# A nanobody against a methionine-rich face of an SCP2 domain

A helical methionine, touched by two of the nanobody's loops, lay at the heart of this site on an SCP2 domain-containing protein from Chloroflexota.

Target sequence: MSIPFPSDAWIKAMMEDLNQSQAYEEAAKNWEGDFYFVIEPGGSLDHTVILYMDLWHGKCREAYEVKDPEARQPAFWLSGPVQTWKKVMTRQLDPIQAMMTGQLRLRGNMAMVMKNVRAAKELVESCTRIPTIFPV

Starting nanobody: QVQLVESGGGMVQPGGSLRLSCAASGFTIGDSFMSWVRRAPGKGPEWVSDIIPVTGDIWYADSVKGRFTISRDNAKNTLYLQMNSLKPEDTALYYCARLSYQGDELTIHWGQGTQVTVSS

Co-folded model of the target and the binder:
């Protein structure tokens, strides 16, 4: 059964999949940094949705749809239109290239992300395993 | 040949200012992901600020926000770091770095560094 993106149910399914990924665990074993993923409107999505993931030492410790963005001070904010997110999540756009060209706008230490390309790719691999309905 | 030559370091009292320069050759600085990185005595490298190619979007470490300003002059192919309100904890060897991403691999080109010492 497909899960709407973006939603609380979707990011929780992502956490479950990611935490079973040995490839992600190895690639991100030293990573410490939590994220707000900011999905801007497009298609049937009429408002901005923010999804949270606490990525720590090869695991996701917490994930949810954010109601109060000021409740946390995440290390990274990654923002862009839902259409761009779909391209990245379906391997049509490389996530590092998207960030370098500003198609996804990163607030945070981009050099740290670039040093962890394998982990970024495994996050996208996890996205591809989740049966997803996009609003675009 | 990619070359990065930093300059502008020196000794300064707390509260003072310095402007670091990084003269680049062998590539176009405006098309490159550029960083300032510092290494304090006995510590590992700390990324201080980044500027993204093309758009010019900028990032600062929390430790320097509001005090440091990264900029570039594409006509001179030069990267700058304006450092204001300097503190003793800013004492470090400051490197200019170019980060290149091709074929899923990261390559970093480093300069030799310029020393900044902040003390009374």
């Amino acid at each position: 059964m497909s899960i709407p993106f973006p939603s609380d149910a979707w990011i929780k399914a992502m956490m479950e999949d990611l935490n079973q990924s040995q490839a992600y665990e190895e690639a991100a074993k030293n990573w410490e940094g939590d994220f707000y993923f900011v999905i801007e409107p497009g298609g049937s999505l009429d408002h901005t949705v923010i999804l949270y993931m606490d990525l720590w030492h090869g695991k996701c410790r917490e994930a949810y749809e954010v109601k109060d963005p000021e409740a946390r001070q995440p290390a990274f904010w990654l923002s862009g239109p839902v259409q761009t997110w779909k391209k990245v999540m379906t391997r049509q756009l490389d996530p590092i290239q998207a960030m370098m060209t500003g198609q996804l706008r990163l607030r945070g230490n981009m050099a740290m992300v670039m040093k962890n390309v394998r982990a970024a790719k495994e996050l996208v691999e996890s996205c591809t395993r989740i049966p997803t309905i996009f609003p675009v | 040949q990619v070359q990065l030559v930093e300059s502008g370091g020196g000794m300064v009292q707390p509260g003072g200012s310095l402007r670091l320069s990084c003269a680049a050759s062998g590539f176009t600085i405006g098309d490159s992901f550029m960083s300032w990185v510092r290494r304090a005595p006995g510590k590992g490298p700390e990324w201080v600020s980044d500027i993204i190619p093309v758009t010019g979007d900028i990032w600062y470490a929390d430790s320097v926000k509001g005090r440091f300003t990264i900029s570039r002059d594409n006509a001179k192919n030069t990267l700058y770091l304006q450092m204001n309100s300097l503190k003793p904890e800013d004492t470090a060897l400051y490197y200019c770095a170019r980060l290149s991403y091709q074929g899923d691999e990261l390559t970093i080109h480093w300069g030799q560094g310029t020393q900044v010492t902040v003390s009374s």

Every structure and every verdict on binding here came from computation rather than experiment. Numbering is sequential along each chain and follows no antibody scheme.

That methionine, the target's Met114, met the binder's Phe33 from CDR1 and Leu99 and Leu106 from CDR3. Each round made substitutions in the template, meaning the best design so far, and was judged against it.

## The aromatic contacts and their neighbours

Round 1 changed the binder's Tyr101 to Lys, and the nanobody was predicted to bind far worse. This CDR3 tyrosine had hydrogen-bonded to the target's Asp94 and rested against Ile96 and Val117. Lysine could in principle pair with the aspartate, but no reliable pose emerged, suggesting that charge could not replace the ring.

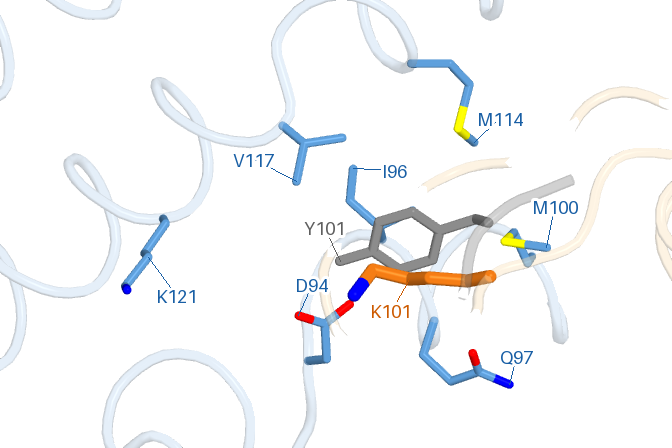
Tyr101 to Lys, with the old side chain in gray, the new one in orange, and target residues including Asp94, Ile96 and Val117 in blue. In every panel, a dashed line is a polar contact in that particular model; a bond that most other predictions lack is treated as absent in the text.

For Trp59 to Thr in the binder's CDR2, predicted binding in round 2 was far lower. The indole had lain across the target's loop at Gly108 and Asn109, and the variant could not be placed with confidence. Glycine leaves backbone open to a flat ring, which threonine probably could not mimic.

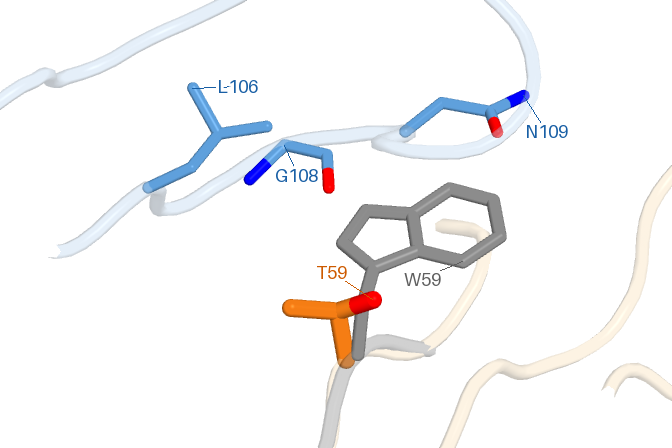
Trp59 to Thr, laid onto the template's pose beside the target's Leu106, Gly108 and Asn109.

In the presence of Tyr101 to Asn, in round 3, modelled binding appeared greatly diminished. Asparagine can form hydrogen bonds, but presumably lacked the reach and nonpolar surface to cover the target's Ile96 and Val117. No convincing complex resulted.

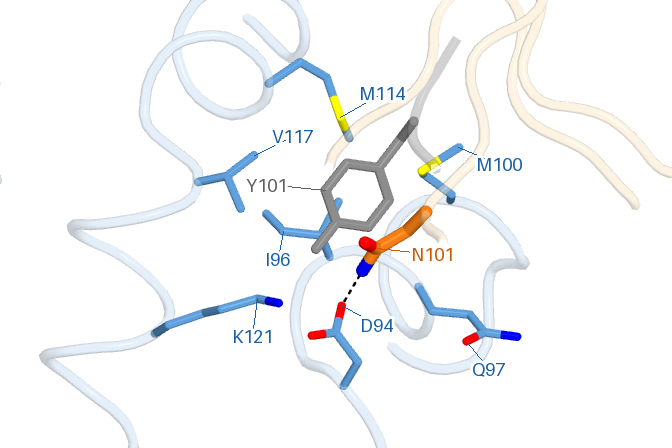
Tyr101 to Asn near the target's Asp94, Ile96 and Val117.

For the round 4 variant, Phe33 to Glu with Leu106 to Asp, predicted binding strength shrank sharply. The binder's Phe33 had touched the target's Met110, Ala111 and Met114, and its Leu106 had touched Met114 and Lys115. The pose became uncertain. Burying carboxylates on this largely nonpolar surface was probably costly, though neither substitution could be blamed alone.

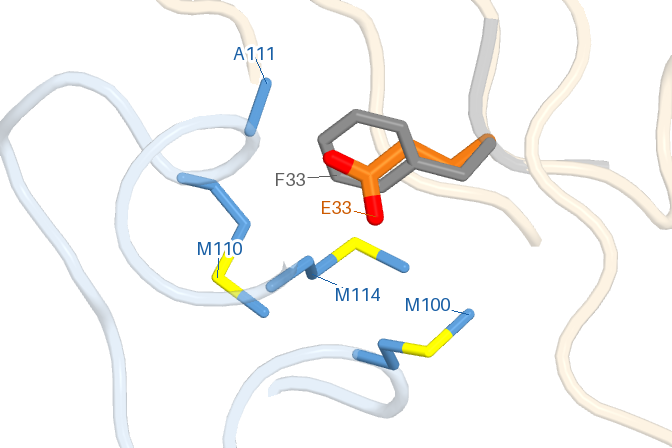
Phe33 to Glu, laid onto the template's pose among the target's Met100, Met110, Ala111 and Met114.

Round 5 tried Tyr101 to Trp, which the prediction placed far below the template. No dependable arrangement replaced the tyrosine's contacts with the target's Asp94, Ile96 and Val117. Aromatic character alone seemed insufficient, perhaps because the indole was too bulky.

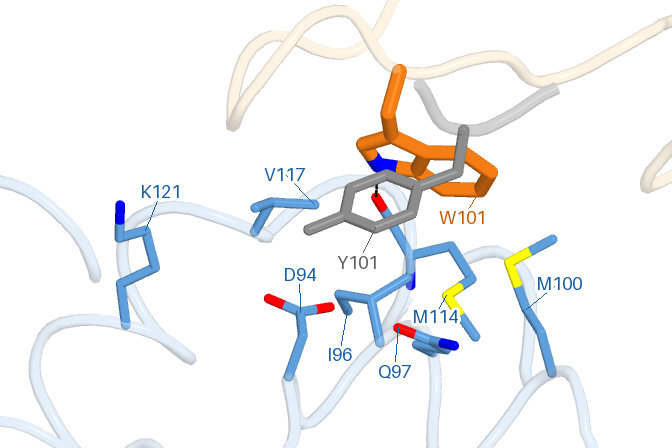
Tyr101 to Trp near the target's Asp94, Ile96, Met100 and Val117.

With Trp59 to Tyr introduced in round 6, predicted affinity fell steeply. The binder had no well-defined position, so a smaller ring may have covered too little of the target's Gly108 and Asn109.

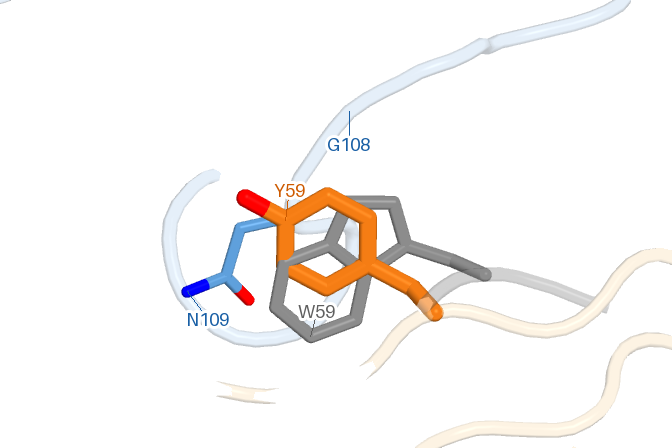
Trp59 to Tyr beside the target's Gly108 and Asn109.

When round 7 changed Asp50 to Leu in CDR2, the binder was expected to bind far worse. The aspartate had only grazed the target's Asn109, Met110 and Ala111, yet the variant had no trustworthy pose. Those faint contacts did not explain so large a loss.

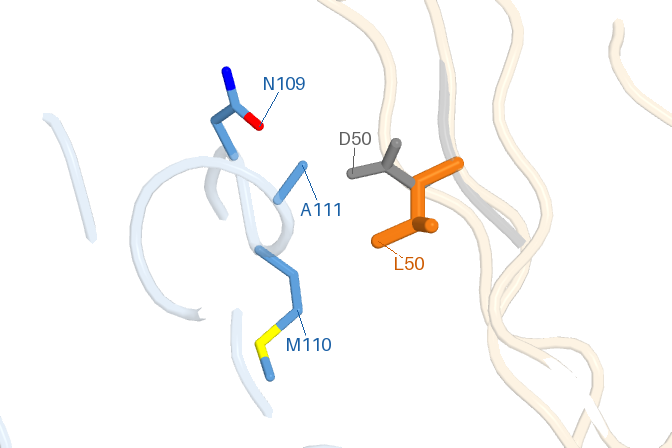
Asp50 to Leu, laid onto the template's pose by the target's Asn109, Met110 and Ala111.

For Trp59 to Leu, in round 8, computed binding was far lower, and the complex was again poorly defined. Polar, aromatic and aliphatic replacements had all fared badly, suggesting that the target's Gly108 and Asn109 called for the full breadth of an indole.

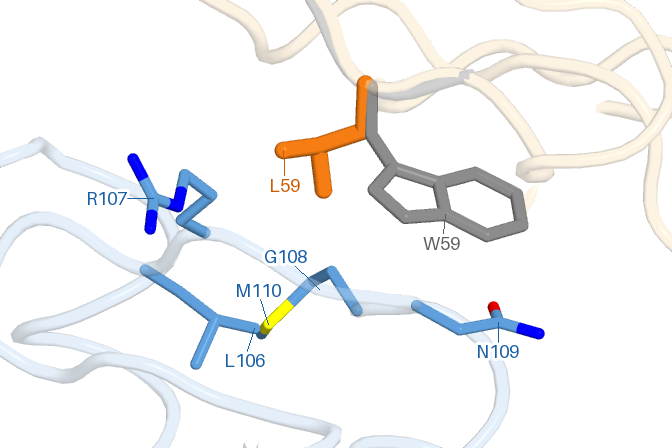
Trp59 to Leu, laid onto the template's pose along the target's Leu106 through Met110.

## The methionine patch and its charged rim

In the presence of Phe33 to Leu, in round 9, predicted binding appeared greatly enhanced. Leucine kept the ring's contacts with the target's Met110, Ala111 and Met114 and added Met100. The binder's Pro53 also reached Met100, while its Asp50 gained a hydrogen bond to the Met110 backbone. A smaller side chain that was still hydrophobic probably let CDR2 settle closer. This variant became the template.

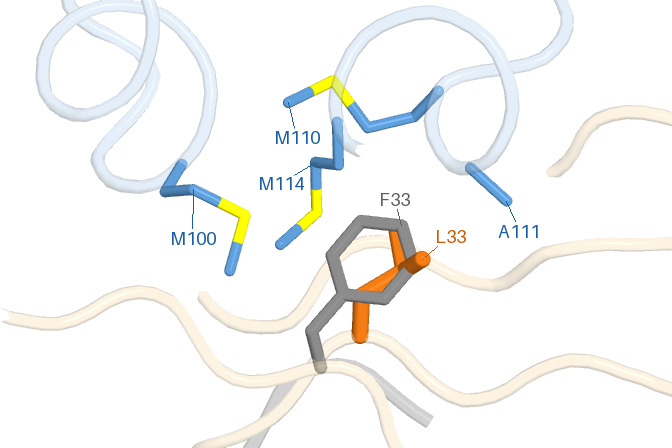
Phe33 to Leu among the target's Met100, Met110, Ala111 and Met114.

For the Ile108 to Glu variant of round 10, predicted binding strength grew. The binder's isoleucine, in CDR3, had made no consistent contact, whereas glutamate formed a salt bridge with the target's Lys115. The acid apparently suited a position with a complementary charge within reach, and it was carried forward.

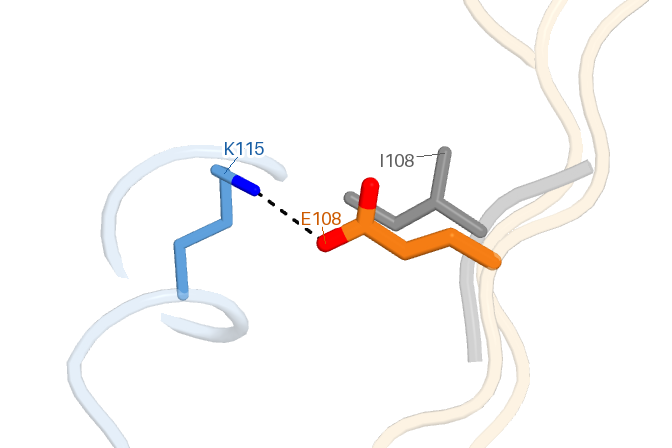
Ile108 to Glu beside the target's Lys115.

Round 11 combined Asp50 to Met with Trp59 to Tyr, and the prediction ranked the pair far below the template. Methionine merely leaned on the target's Met110 and Ala111, where aspartate had hydrogen-bonded to their backbone. Tyrosine left Gly108 and Asn109 to touch Met110 and bond to the backbone of the target's Leu106. The binder's Tyr101 gained Met100, but its Leu33 lost Met110, Ala111 and Met114, suggesting a disturbed central patch. The two substitutions' shares were unclear, although Trp59 to Tyr alone had hurt the starting design.

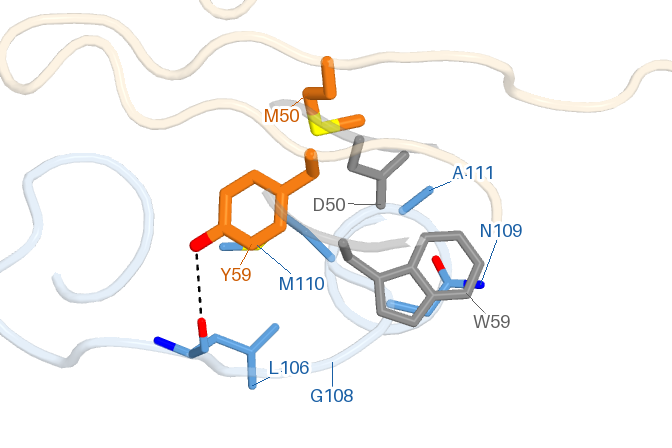
Asp50 to Met and Trp59 to Tyr with the target's Leu106 and Gly108 through Ala111.

## CDR3 beside the target's Asp94

With Tyr101 to Phe introduced in round 12, predicted affinity fell. The ring kept the target's Ile96 and Val117 and picked up Met114, but lost both packing and hydrogen bonds with Asp94 and Gln97. The bond to Gln97 had involved backbone, so the cost may have reflected a shifted residue as well as a missing hydroxyl. An unfavourable approach between the binder's Asp104 and Asp94 also disappeared, without making up the difference.

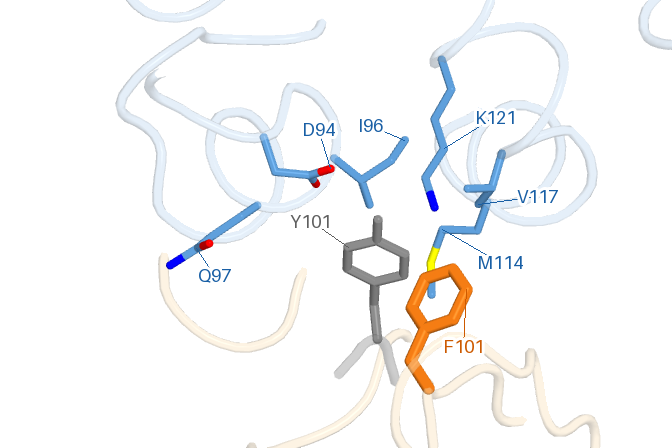
Tyr101 to Phe near the target's Asp94, Ile96, Gln97, Met114 and Val117.

When round 13 changed Asp104 to Gly, the binder was predicted to bind about equally well. The aspartate had formed a salt bridge with the target's Lys121 while sitting close to the like-charged Asp94, whereas glycine only brushed Val117. Losing an attraction and a repulsion together may have cancelled out. The template kept Asp104.

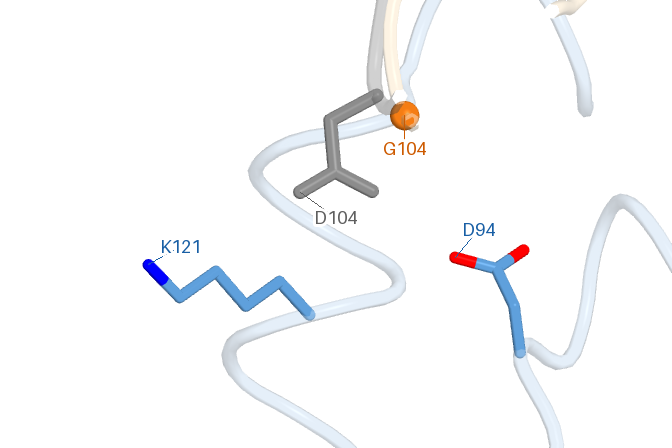
Asp104 to Gly with the target's Asp94 and Lys121.

## The target's strand and neighbouring helices

For Ile52 to Gln together with Leu106 to Val, in round 14, predicted binding was higher. In CDR2, glutamine preserved the isoleucine's contact with the target's Met110 and added a hydrogen bond to the strand backbone at the target's own Leu106. In CDR3, valine kept Met114 but gave up Lys115, and the binder's Tyr101 gained Met100. An amide satisfying exposed backbone was a plausible benefit, but neither substitution was tested alone. Both entered the template.

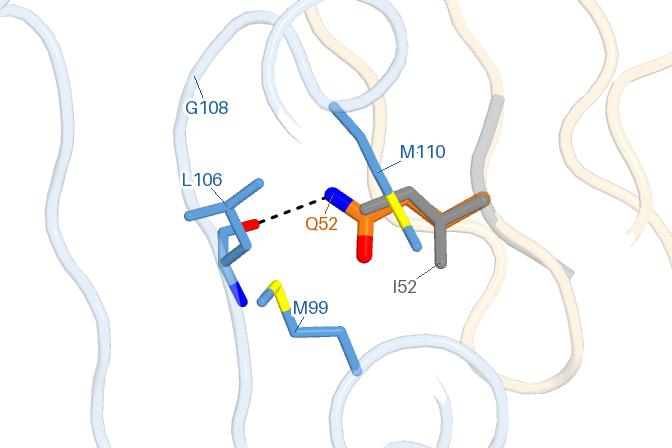
Ile52 to Gln near the target's Met99, Leu106, Gly108 and Met110.

In the presence of Tyr101 to Phe, made on this new template in round 15, modelled binding appeared essentially unaffected. The hydrogen bond to the target's Asp94 was lost again, but the ring stayed against Asp94, Ile96, Gln97, Met100 and Val117, and the binder's Val106 gained Val117. Read alongside round 12, this suggested that the hydroxyl was dispensable when the ring's packing survived. The template retained tyrosine.

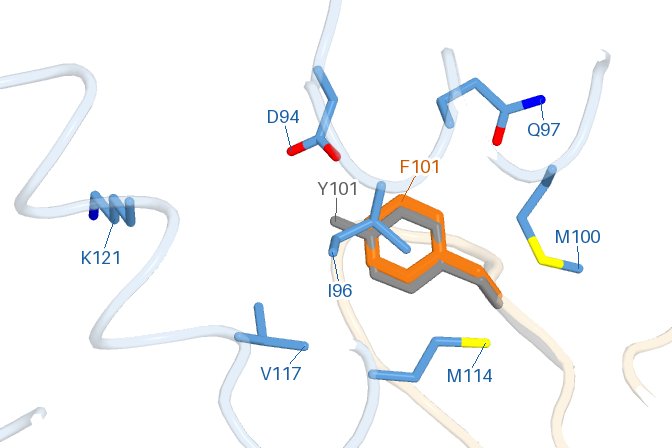
Tyr101 to Phe among the target's Asp94, Ile96, Gln97, Met100 and Val117.

For the Ser32 to Asp variant of round 16, predicted binding strength persisted at about the same level. Both side chains at this CDR1 position only skimmed the target's Met100, so the added charge probably had little to act on. Serine stayed.

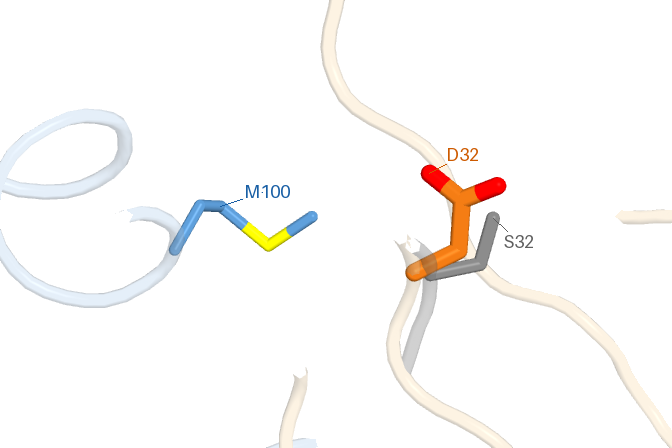
Ser32 to Asp beside the target's Met100.

## The whole interface

The best design was the round 14 template, carrying Phe33 to Leu, Ile52 to Gln, Leu106 to Val and Ile108 to Glu. It was predicted to bind far better than the start, with a confidently modelled interface.

Final nanobody: QVQLVESGGGMVQPGGSLRLSCAASGFTIGDSLMSWVRRAPGKGPEWVSDIQPVTGDIWYADSVKGRFTISRDNAKNTLYLQMNSLKPEDTALYYCARLSYQGDEVTEHWGQGTQVTVSS

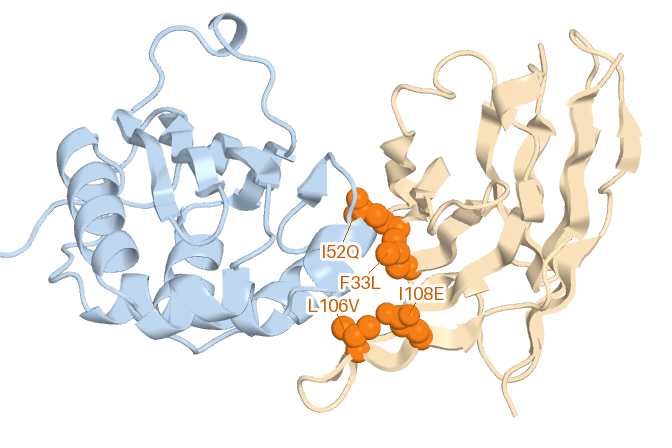
The final complex, with the target in pale blue, the binder in pale orange, and side chains that differ from the start as orange spheres.

The predictions favoured a compact hydrophobic centre, with the binder's Leu33, Leu99 and Val106 gathered on the target's Met114 and its framework Trp47 against Ala111, Met112 and Lys115. They also favoured particular rings on the binder: tryptophan at 59 over the target's loop, and tyrosine at 101, where phenylalanine matched it only when the packing held.

The preferred polar residues had definite partners. The binder's Asp50 and Gln52 bonded to target backbone, although Gln52 was only assessed alongside Val106, and Glu108 paired with the target's Lys115. Binder positions 32 and 104 each tolerated the one change tried. The predictions argued against smaller side chains at 59, nonpolar replacements for Asp50, acids at 33 and 106 together, and lysine, asparagine or tryptophan at 101.